# A helical minibinder against the loops of a DUF1499 protein

Loops rich in tryptophan, leucine and isoleucine pose a double chemical problem. Their greasy side chains favor burial, but covering a loop can also take water away from backbone groups that need hydrogen bonds. Such is the site here, on a DUF1499 domain-containing protein from Flavobacteriaceae.

Target sequence: MYQSEICIFLFYFKRHQNTMAKSYSEVIQLNDSFEITKQKVEEALVKSRFKGSRWVEQQQAYYSETAVTLWSWGEDILVRLQKKDEGTEVQFSSTCKLATQIIDWGKNKKNATIFVSSLHGS

Starting binder, with two helices and 64 residues: NSPRERFKRKLRRLIKEAKKVIKMFDRKEKESRRKGDKEGVKEYALMRLNMKLHLKEFKAALAQ

Folding the sequences together gives this model.
């Protein structure tokens, strides 16, 4: 008898009241200095065709987003940089803008794959 | 053609395609139910619900 779309939706809605939207994160370690890494990341975001990339000084991160499609209301892209003793750490994340989106279709991970490919193909 | 009008045209196309995809998932769910494929029933029902939520958002955005 539990066949209602409403019950399935309410289950996922309750889950989202206390959690973040669907997301994927990946950490990449580069040997380059902070400044060179920042340039490479900026170029990689353009190559990845992410929109509206901007540096957010207080977070030491780039913020950008992806387009609305049939399968997604877009994702928020955040790329945080952290200086290390040797090189620079790049912390990539992709998060669905629509918190009620039940299925991301692997899009957040696909965004990471595209970014990493762009970053290494410099 | 303004950026706003281009986006509204995109929304109209997305609405049309979303309706088609919802019908497809409905057929797949019914087929899975006939086969006794309980996993398929759950998966297609979630896919259909997810696309219905997108359709609702597309329509809301178009109305603005």
């Amino acid at each position: 008898m539990y066949q209602s779309e409403i019950c399935i939706f309410l289950f996922y809605f309750k889950r989202h009241q206390n959690t973040m939207a669907k997301s994927y994160s990946e950490v990449i370690q580069l040997n380059d200095s902070f400044e060179i890494t920042k340039q490479k990341v900026e170029e990689a975001l353009v190559k990845s065709r992410f929109k509206g990339s901007r540096w957010v000084e207080q977070q030491q991160a780039y913020y950008s987003e992806t387009a609305v499609t049939l399968w997604s209301w877009g994702e928020d892209i955040l790329v945080r940089l952290q200086k290390k003793d040797e090189g620079t750490e790049v912390q990539f994340s992709s998060t669905c803008k629509l918190a009620t989106q039940i299925i991301d279709w692997g899009k957040n991970k696909k965004n990471a794959t595209i970014f990493v490919s762009s970053l290494h193909g410099s | 053609n303004s950026p706003r009008e281009r986006f509204k045209r995109k929304l109209r196309r997305l609405i049309k395609e979303a309706k088609k995809v919802i019908k497809m998932f409905d057929r797949k769910e019914k087929e899975s139910r006939r086969k006794g494929d309980k996993e398929g029933v759950k998966e297609y029902a979630l896919m259909r619900l997810n696309m219905k939520l997108h359709l609702k958002e597309f329509k809301a955005a178009l109305a603005q």

All structures and binding effects here are computed estimates that only experiments could confirm. Every mutation is made in the binder, on the best design so far, called the current lead.

## Binder positions 33, 57 and 50

The first mutant is Arg33Lys + Glu57Leu, in helices 1 and 2 respectively. The starting binder has no reliable placement on the target, so neither old residue has known partners. Should the binder carry this pair, its predicted affinity will hold steady. The placement remains uncertain, and the pair is dropped.

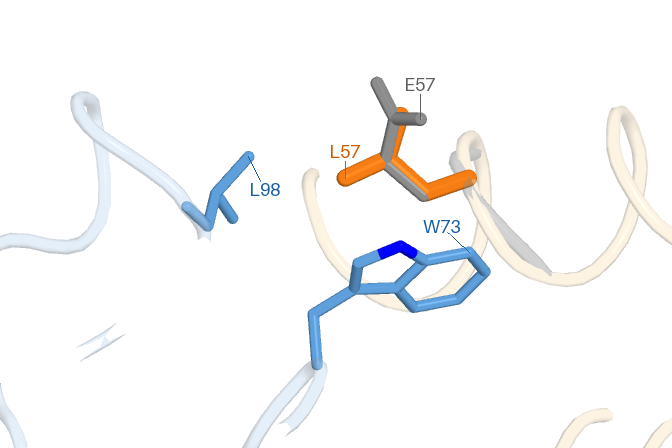
Glu57Leu near target Trp73 and Leu98, with the old side chain gray, the new one orange and target residues blue. Only one of the repeated predictions is pictured each time, with dashes for its possible hydrogen bonds; the discussion ignores those that don't recur across predictions.

Arg33Tyr exchanges that same charged residue for an aromatic one. The variant is predicted to engage the target about as strongly as the current lead. It is also left behind, with no dependable complex to interpret.

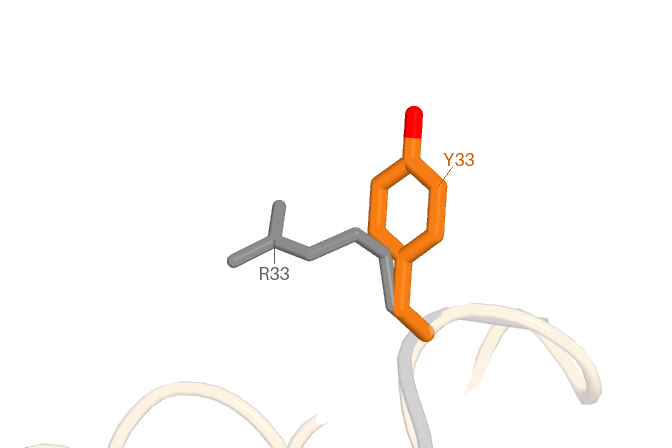
Arg33Tyr, with no target residue near enough to draw.

Asn50Gln lengthens an amide side chain in helix 2, again with no established partners, by one methylene. The model expects binding to rise sharply, and this mutant becomes the current lead. A defined complex appears, in which Gln50 hydrogen-bonds to the backbone of target Thr100, Ile102 and Ile103 and rests against Gln101, Ile102, Ile103 and Trp105. The extra reach probably lets the amide, both a donor and an acceptor, satisfy this loop's backbone.

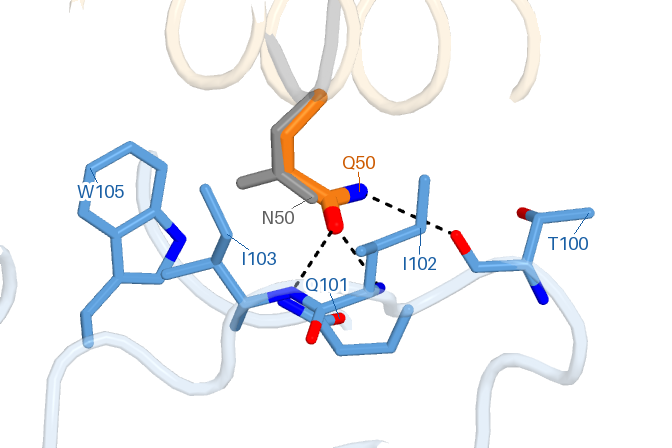
Asn50Gln beside target Thr100 through Ile103 and Trp105.

Gln50Asn + Ala61Glu shortens that amide again and adds charge where Ala61 meets target Trp73. With this pair, predicted affinity falls steeply, so Gln50 and Ala61 stay. Asn50 hydrogen-bonds only to the target's Ile102 backbone, while Glu61 still touches Trp73. This fits the argument from reach, although the glutamate may share the blame.

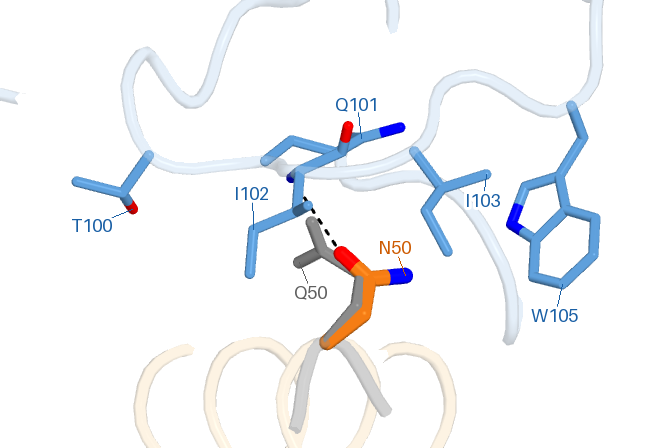
Gln50Asn beside target Thr100 through Ile103 and Trp105.

## The flanks of the interface

Phe7Trp + Glu43Met changes a residue in each helix, neither in steady contact with the target. The variant is predicted to engage more strongly than the current lead and replaces it. Trp7 lies against target Val68 and Trp73, and Met43 against target Phe13 and Lys14. Both probably extend the buried surface, but their contributions cannot be separated.

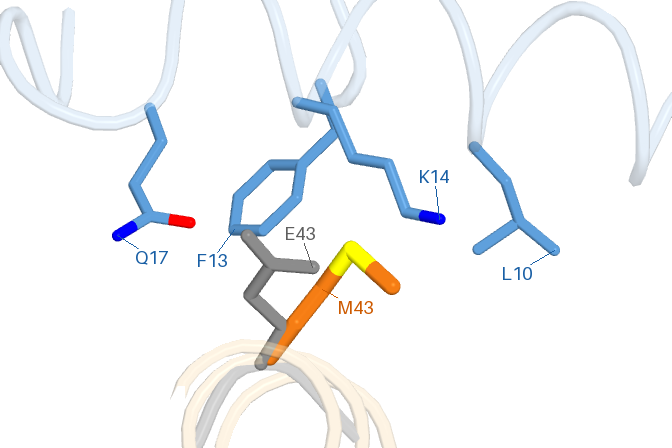
Glu43Met near target Leu10, Phe13, Lys14 and Gln17.

## The center, between the target's loops

Glu17Val + Met51Tyr alters two residues that touch target Leu70, with Met51 also meeting Trp71. The model expects binding to fall sharply, and the pair is discarded. The binder no longer docks reliably. A rigid tyrosine may fit poorly where flexible methionine sat, or valine, short and a poor helix former, may be at fault.

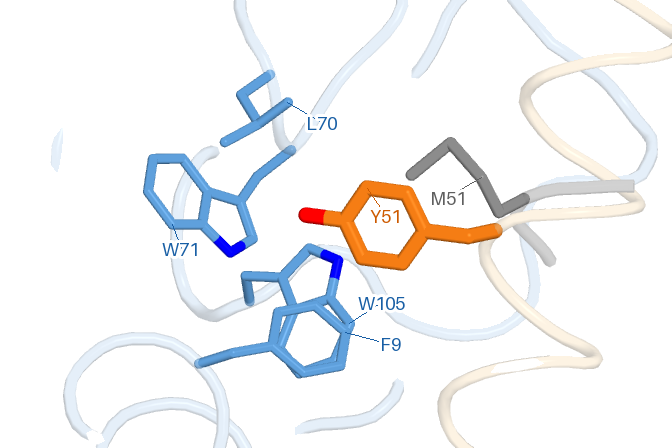
Met51Tyr among target Phe9, Leu70, Trp71 and Trp105.

Met51Phe + His54Arg tries another ring at position 51. It also replaces His54, which hydrogen-bonds to target Gln101 and the Leu70 backbone and touches Trp71 and Trp73. Should the binder carry both, its computed affinity will drop greatly, so the lead stands. Again no trustworthy complex forms. Crowding is plausible, as is the cost of burying arginine's charge.

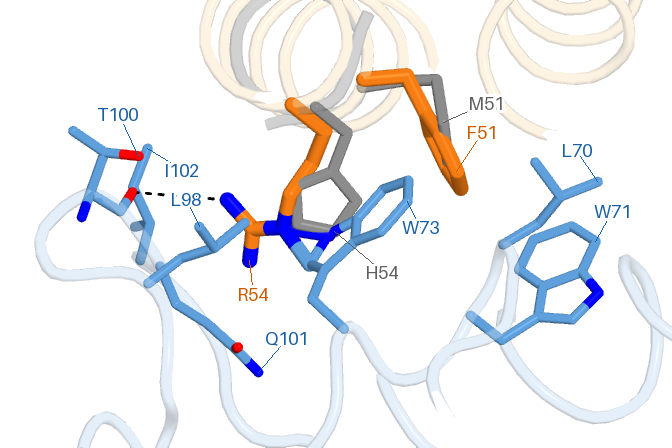
Met51Phe + His54Arg near target Leu70, Trp71, Trp73, Leu98 and Thr100 through Ile102.

Gln50Leu + His54Gln changes both residues that hydrogen-bond to the loop backbones around target Ile102 and Leu70. The variant is predicted to engage far less strongly and is rejected. Gln54 bonds to target Trp73 and the Leu70 backbone, but Leu50 merely touches Trp105, and binder contacts with Ile102 and Leu98 disappear. Leucine's side chain cannot hydrogen-bond, which is the likely cost, though it is not tested alone.

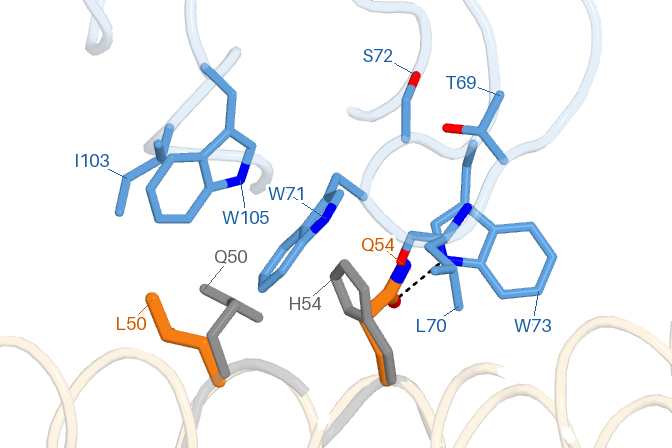
Gln50Leu + His54Gln near target Thr69 through Trp73, Ile103 and Trp105.

## Around target Trp73

Phe58Leu shrinks a helix 2 residue that lies against target Leu70 and Trp73. The model expects binding to hold, and Phe58 stays. Leu58 keeps only Trp73, while the binder's His54 gains contact with Leu70 and a bond to the Thr69 backbone. Such gains may offset the losses here and elsewhere, so the ring seems dispensable.

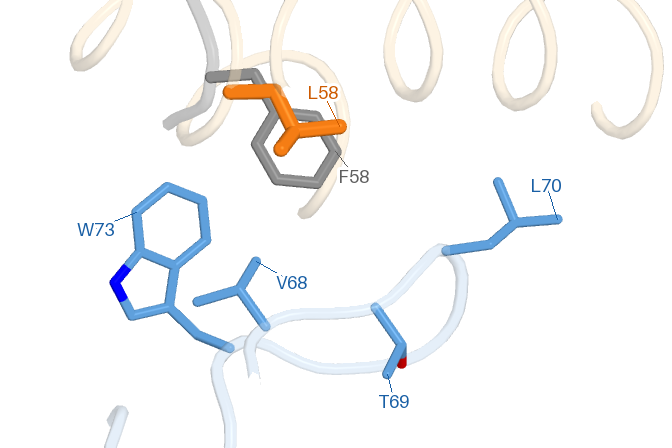
Phe58Leu beside target Val68, Thr69, Leu70 and Trp73.

Ala61Leu enlarges a residue that only grazes target Trp73. With leucine here, predicted affinity falls steeply, and alanine is retained. Leu61 does reach Trp73, but the binder's Trp7 and His54 both lose it. The added bulk apparently disturbs how its neighbors hold the ring: a new contact can cost existing ones.

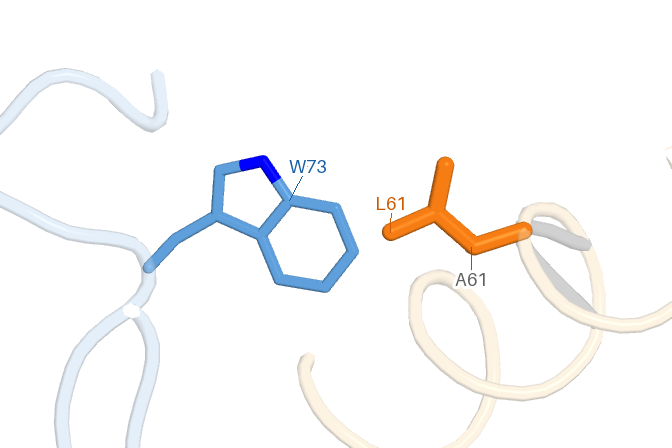
Ala61Leu beside target Trp73.

## The target's helical edge and the loops beside it

Met43Phe + Leu46Trp puts rings in place of Met43, which touches target Phe13 and Lys14, and Leu46, which touches Phe13 and Ile103. The variant is predicted to engage far less strongly and is set aside. Its position on the target becomes uncertain, perhaps because this edge lacks room for one or both rings.

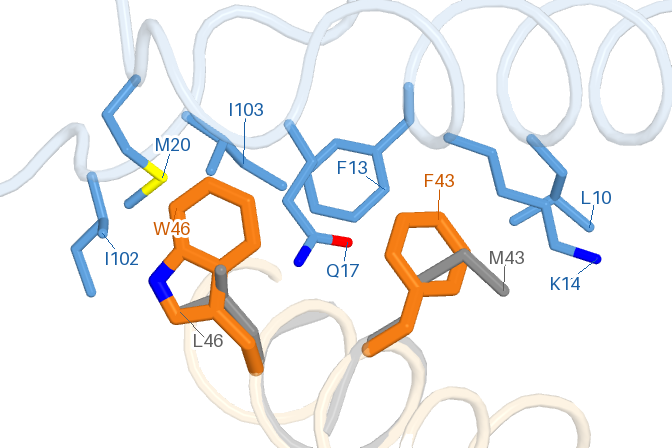
Met43Phe + Leu46Trp near target Leu10, Phe13, Lys14, Gln17, Met20, Ile102 and Ile103.

Met24Phe + Ala61Met changes a helix 1 contact with target Ile6 and revisits the alanine at the fringe of Trp73. The model expects binding to fall, so neither is kept. Phe24 still meets Ile6 and Met61 reaches Trp73, but the binder's Trp7 and His54 again lose that ring. The echo of Ala61Leu points toward position 61, without clearing Phe24.

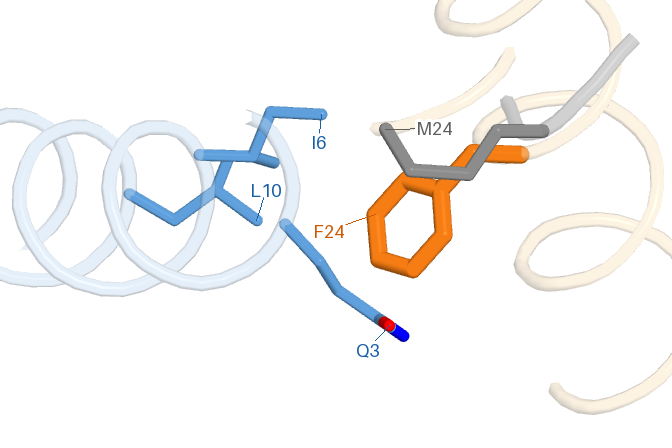
Met24Phe near target Gln3, Ile6 and Leu10.

## The polar and hydrophobic face of helix 2

Trp7Phe + Gln50Leu shrinks the helix 1 ring on target Val68 and Trp73 and removes the amide bonded to the Thr100, Ile102 and Ile103 backbone. Should the binder carry both, its predicted affinity will plunge, and the lead is unchanged. No reliable complex remains. Both Leu50 mutants fare badly, consistent with a need for the amide, though Trp7 may matter too.

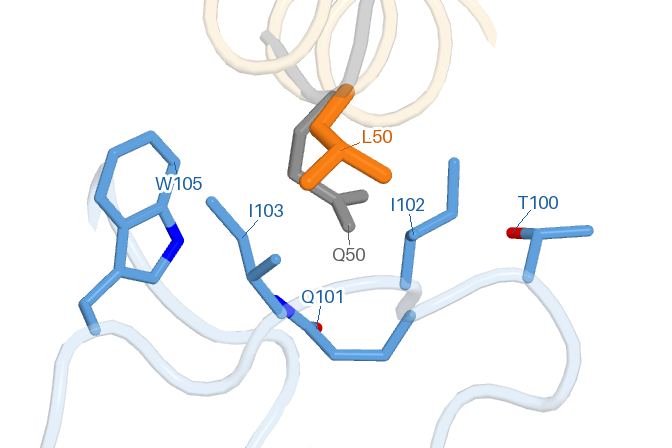
Gln50Leu beside target Thr100 through Ile103 and Trp105.

His54Asn + Glu57Gln replaces the histidine bonded to target Gln101 and the Leu70 backbone, and neutralizes a glutamate lying against Trp73 and Leu98. The variant is predicted to engage far more strongly and becomes the current lead. Asn54 hydrogen-bonds to the backbone of both target Leu70 and Trp71, while Gln57 keeps the glutamate's partners. A compact amide may suit this loop better, and removing charge may ease burial; neither mutation earns the credit alone.

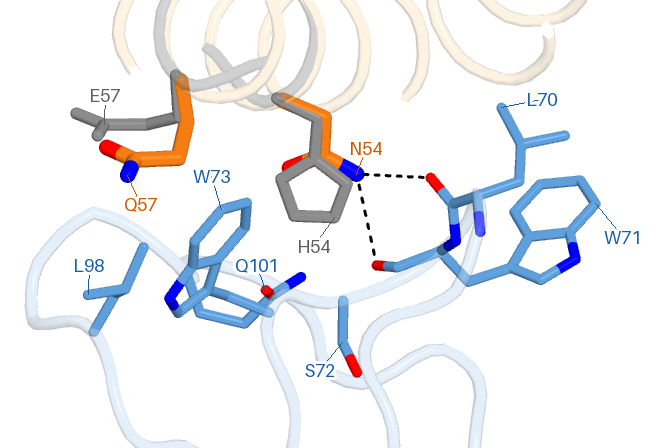
His54Asn + Glu57Gln near target Leu70 through Trp73, Leu98 and Gln101.

Gln57Ser shortens the side chain spanning target Trp73 and Leu98. The model expects binding to fall, so Gln57 stays. Ser57 touches Trp73 but misses Leu98, suggesting that it covers too little hydrophobic surface.

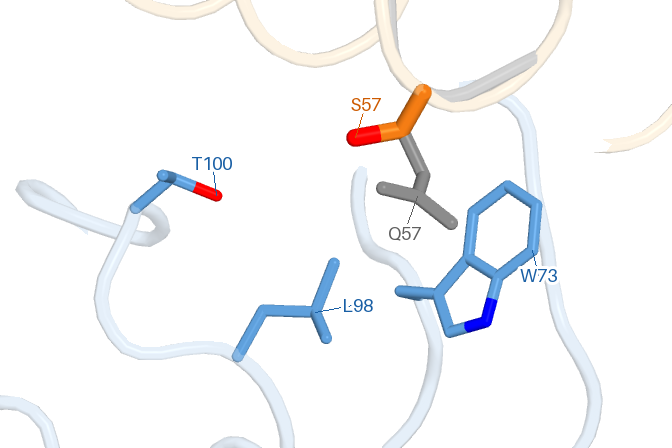
Gln57Ser near target Trp73, Leu98 and Thr100.

Gln57Val offers the same two target residues a branched hydrocarbon. With valine, predicted affinity holds steady, and the lead keeps glutamine. Val57 touches both Trp73 and Leu98, so covering them seems to matter more than having an amide.

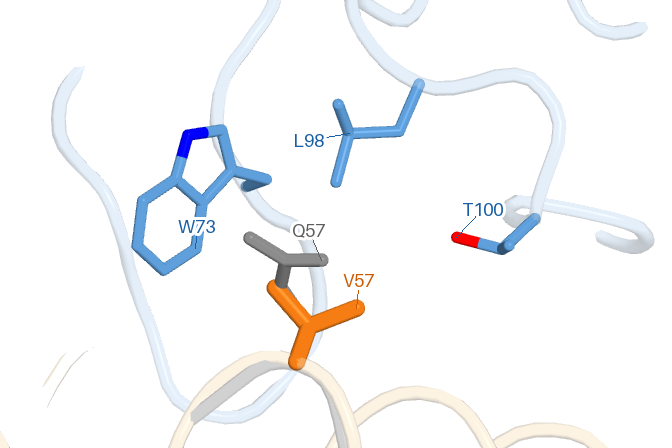
Gln57Val near target Trp73, Leu98 and Thr100.

Met47Ile introduces branching where the binder meets target Trp105. The variant is predicted to engage about as strongly as the current lead and is not adopted. Ile47 preserves the contact, suggesting that either hydrophobic shape serves.

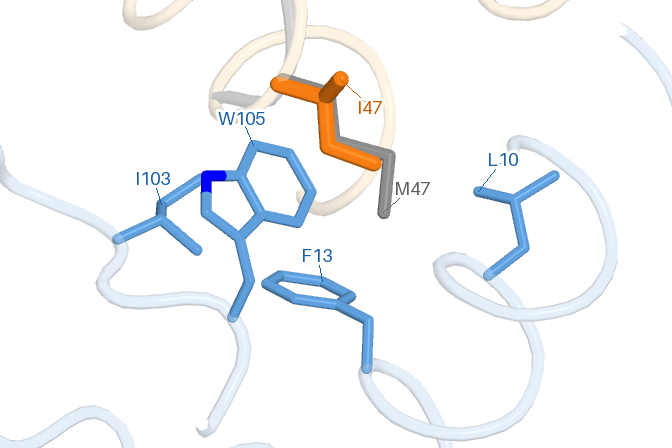
Met47Ile near target Leu10, Phe13, Ile103 and Trp105.

## The whole interface

The best design carries Phe7Trp + Glu43Met + Asn50Gln + His54Asn + Glu57Gln. It has a confidently modelled interface and is predicted to bind far better than the start.

Final binder: NSPRERWKRKLRRLIKEAKKVIKMFDRKEKESRRKGDKEGVKMYALMRLQMKLNLKQFKAALAQ

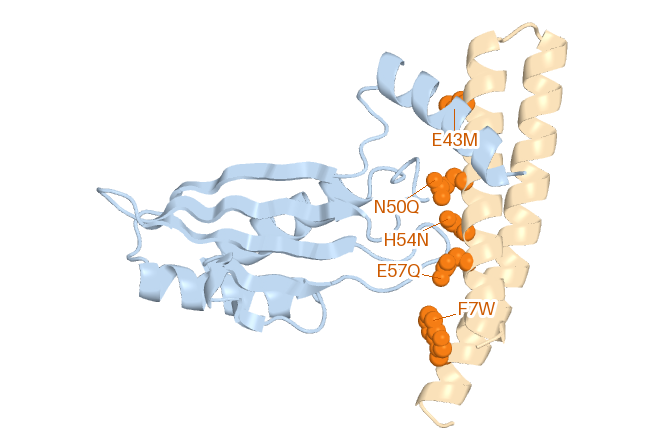
The final complex, with the target pale blue, the binder pale orange and side chains that differ from the start as orange spheres.

The predictions favor neutral amides that meet the target's loop backbones: glutamine at binder position 50 for Thr100, Ile102 and Ile103, and asparagine at 54 for Leu70 and Trp71. Gln50 has the clearest support, since Asn54 arrives together with Gln57.

Around these they favor hydrophobic cover. Binder Trp7, Leu11 and Phe58 surround target Trp73; Leu14 and Met51 meet target Leu70; and Phe25 and Met47 cover target Trp105. Position 57 needs enough side chain to touch target Trp73 and Leu98, as glutamine or valine does. Leucine is tolerated at 58 and isoleucine at 47. Met43 has no steady contact in the final complex, so its role is uncertain.

The predictions disfavor bulk at binder position 61, serine at 57, and asparagine or leucine at 50. Rings at 43, 46 or 51 and arginine at 54 also look risky, although each is seen only alongside another mutation.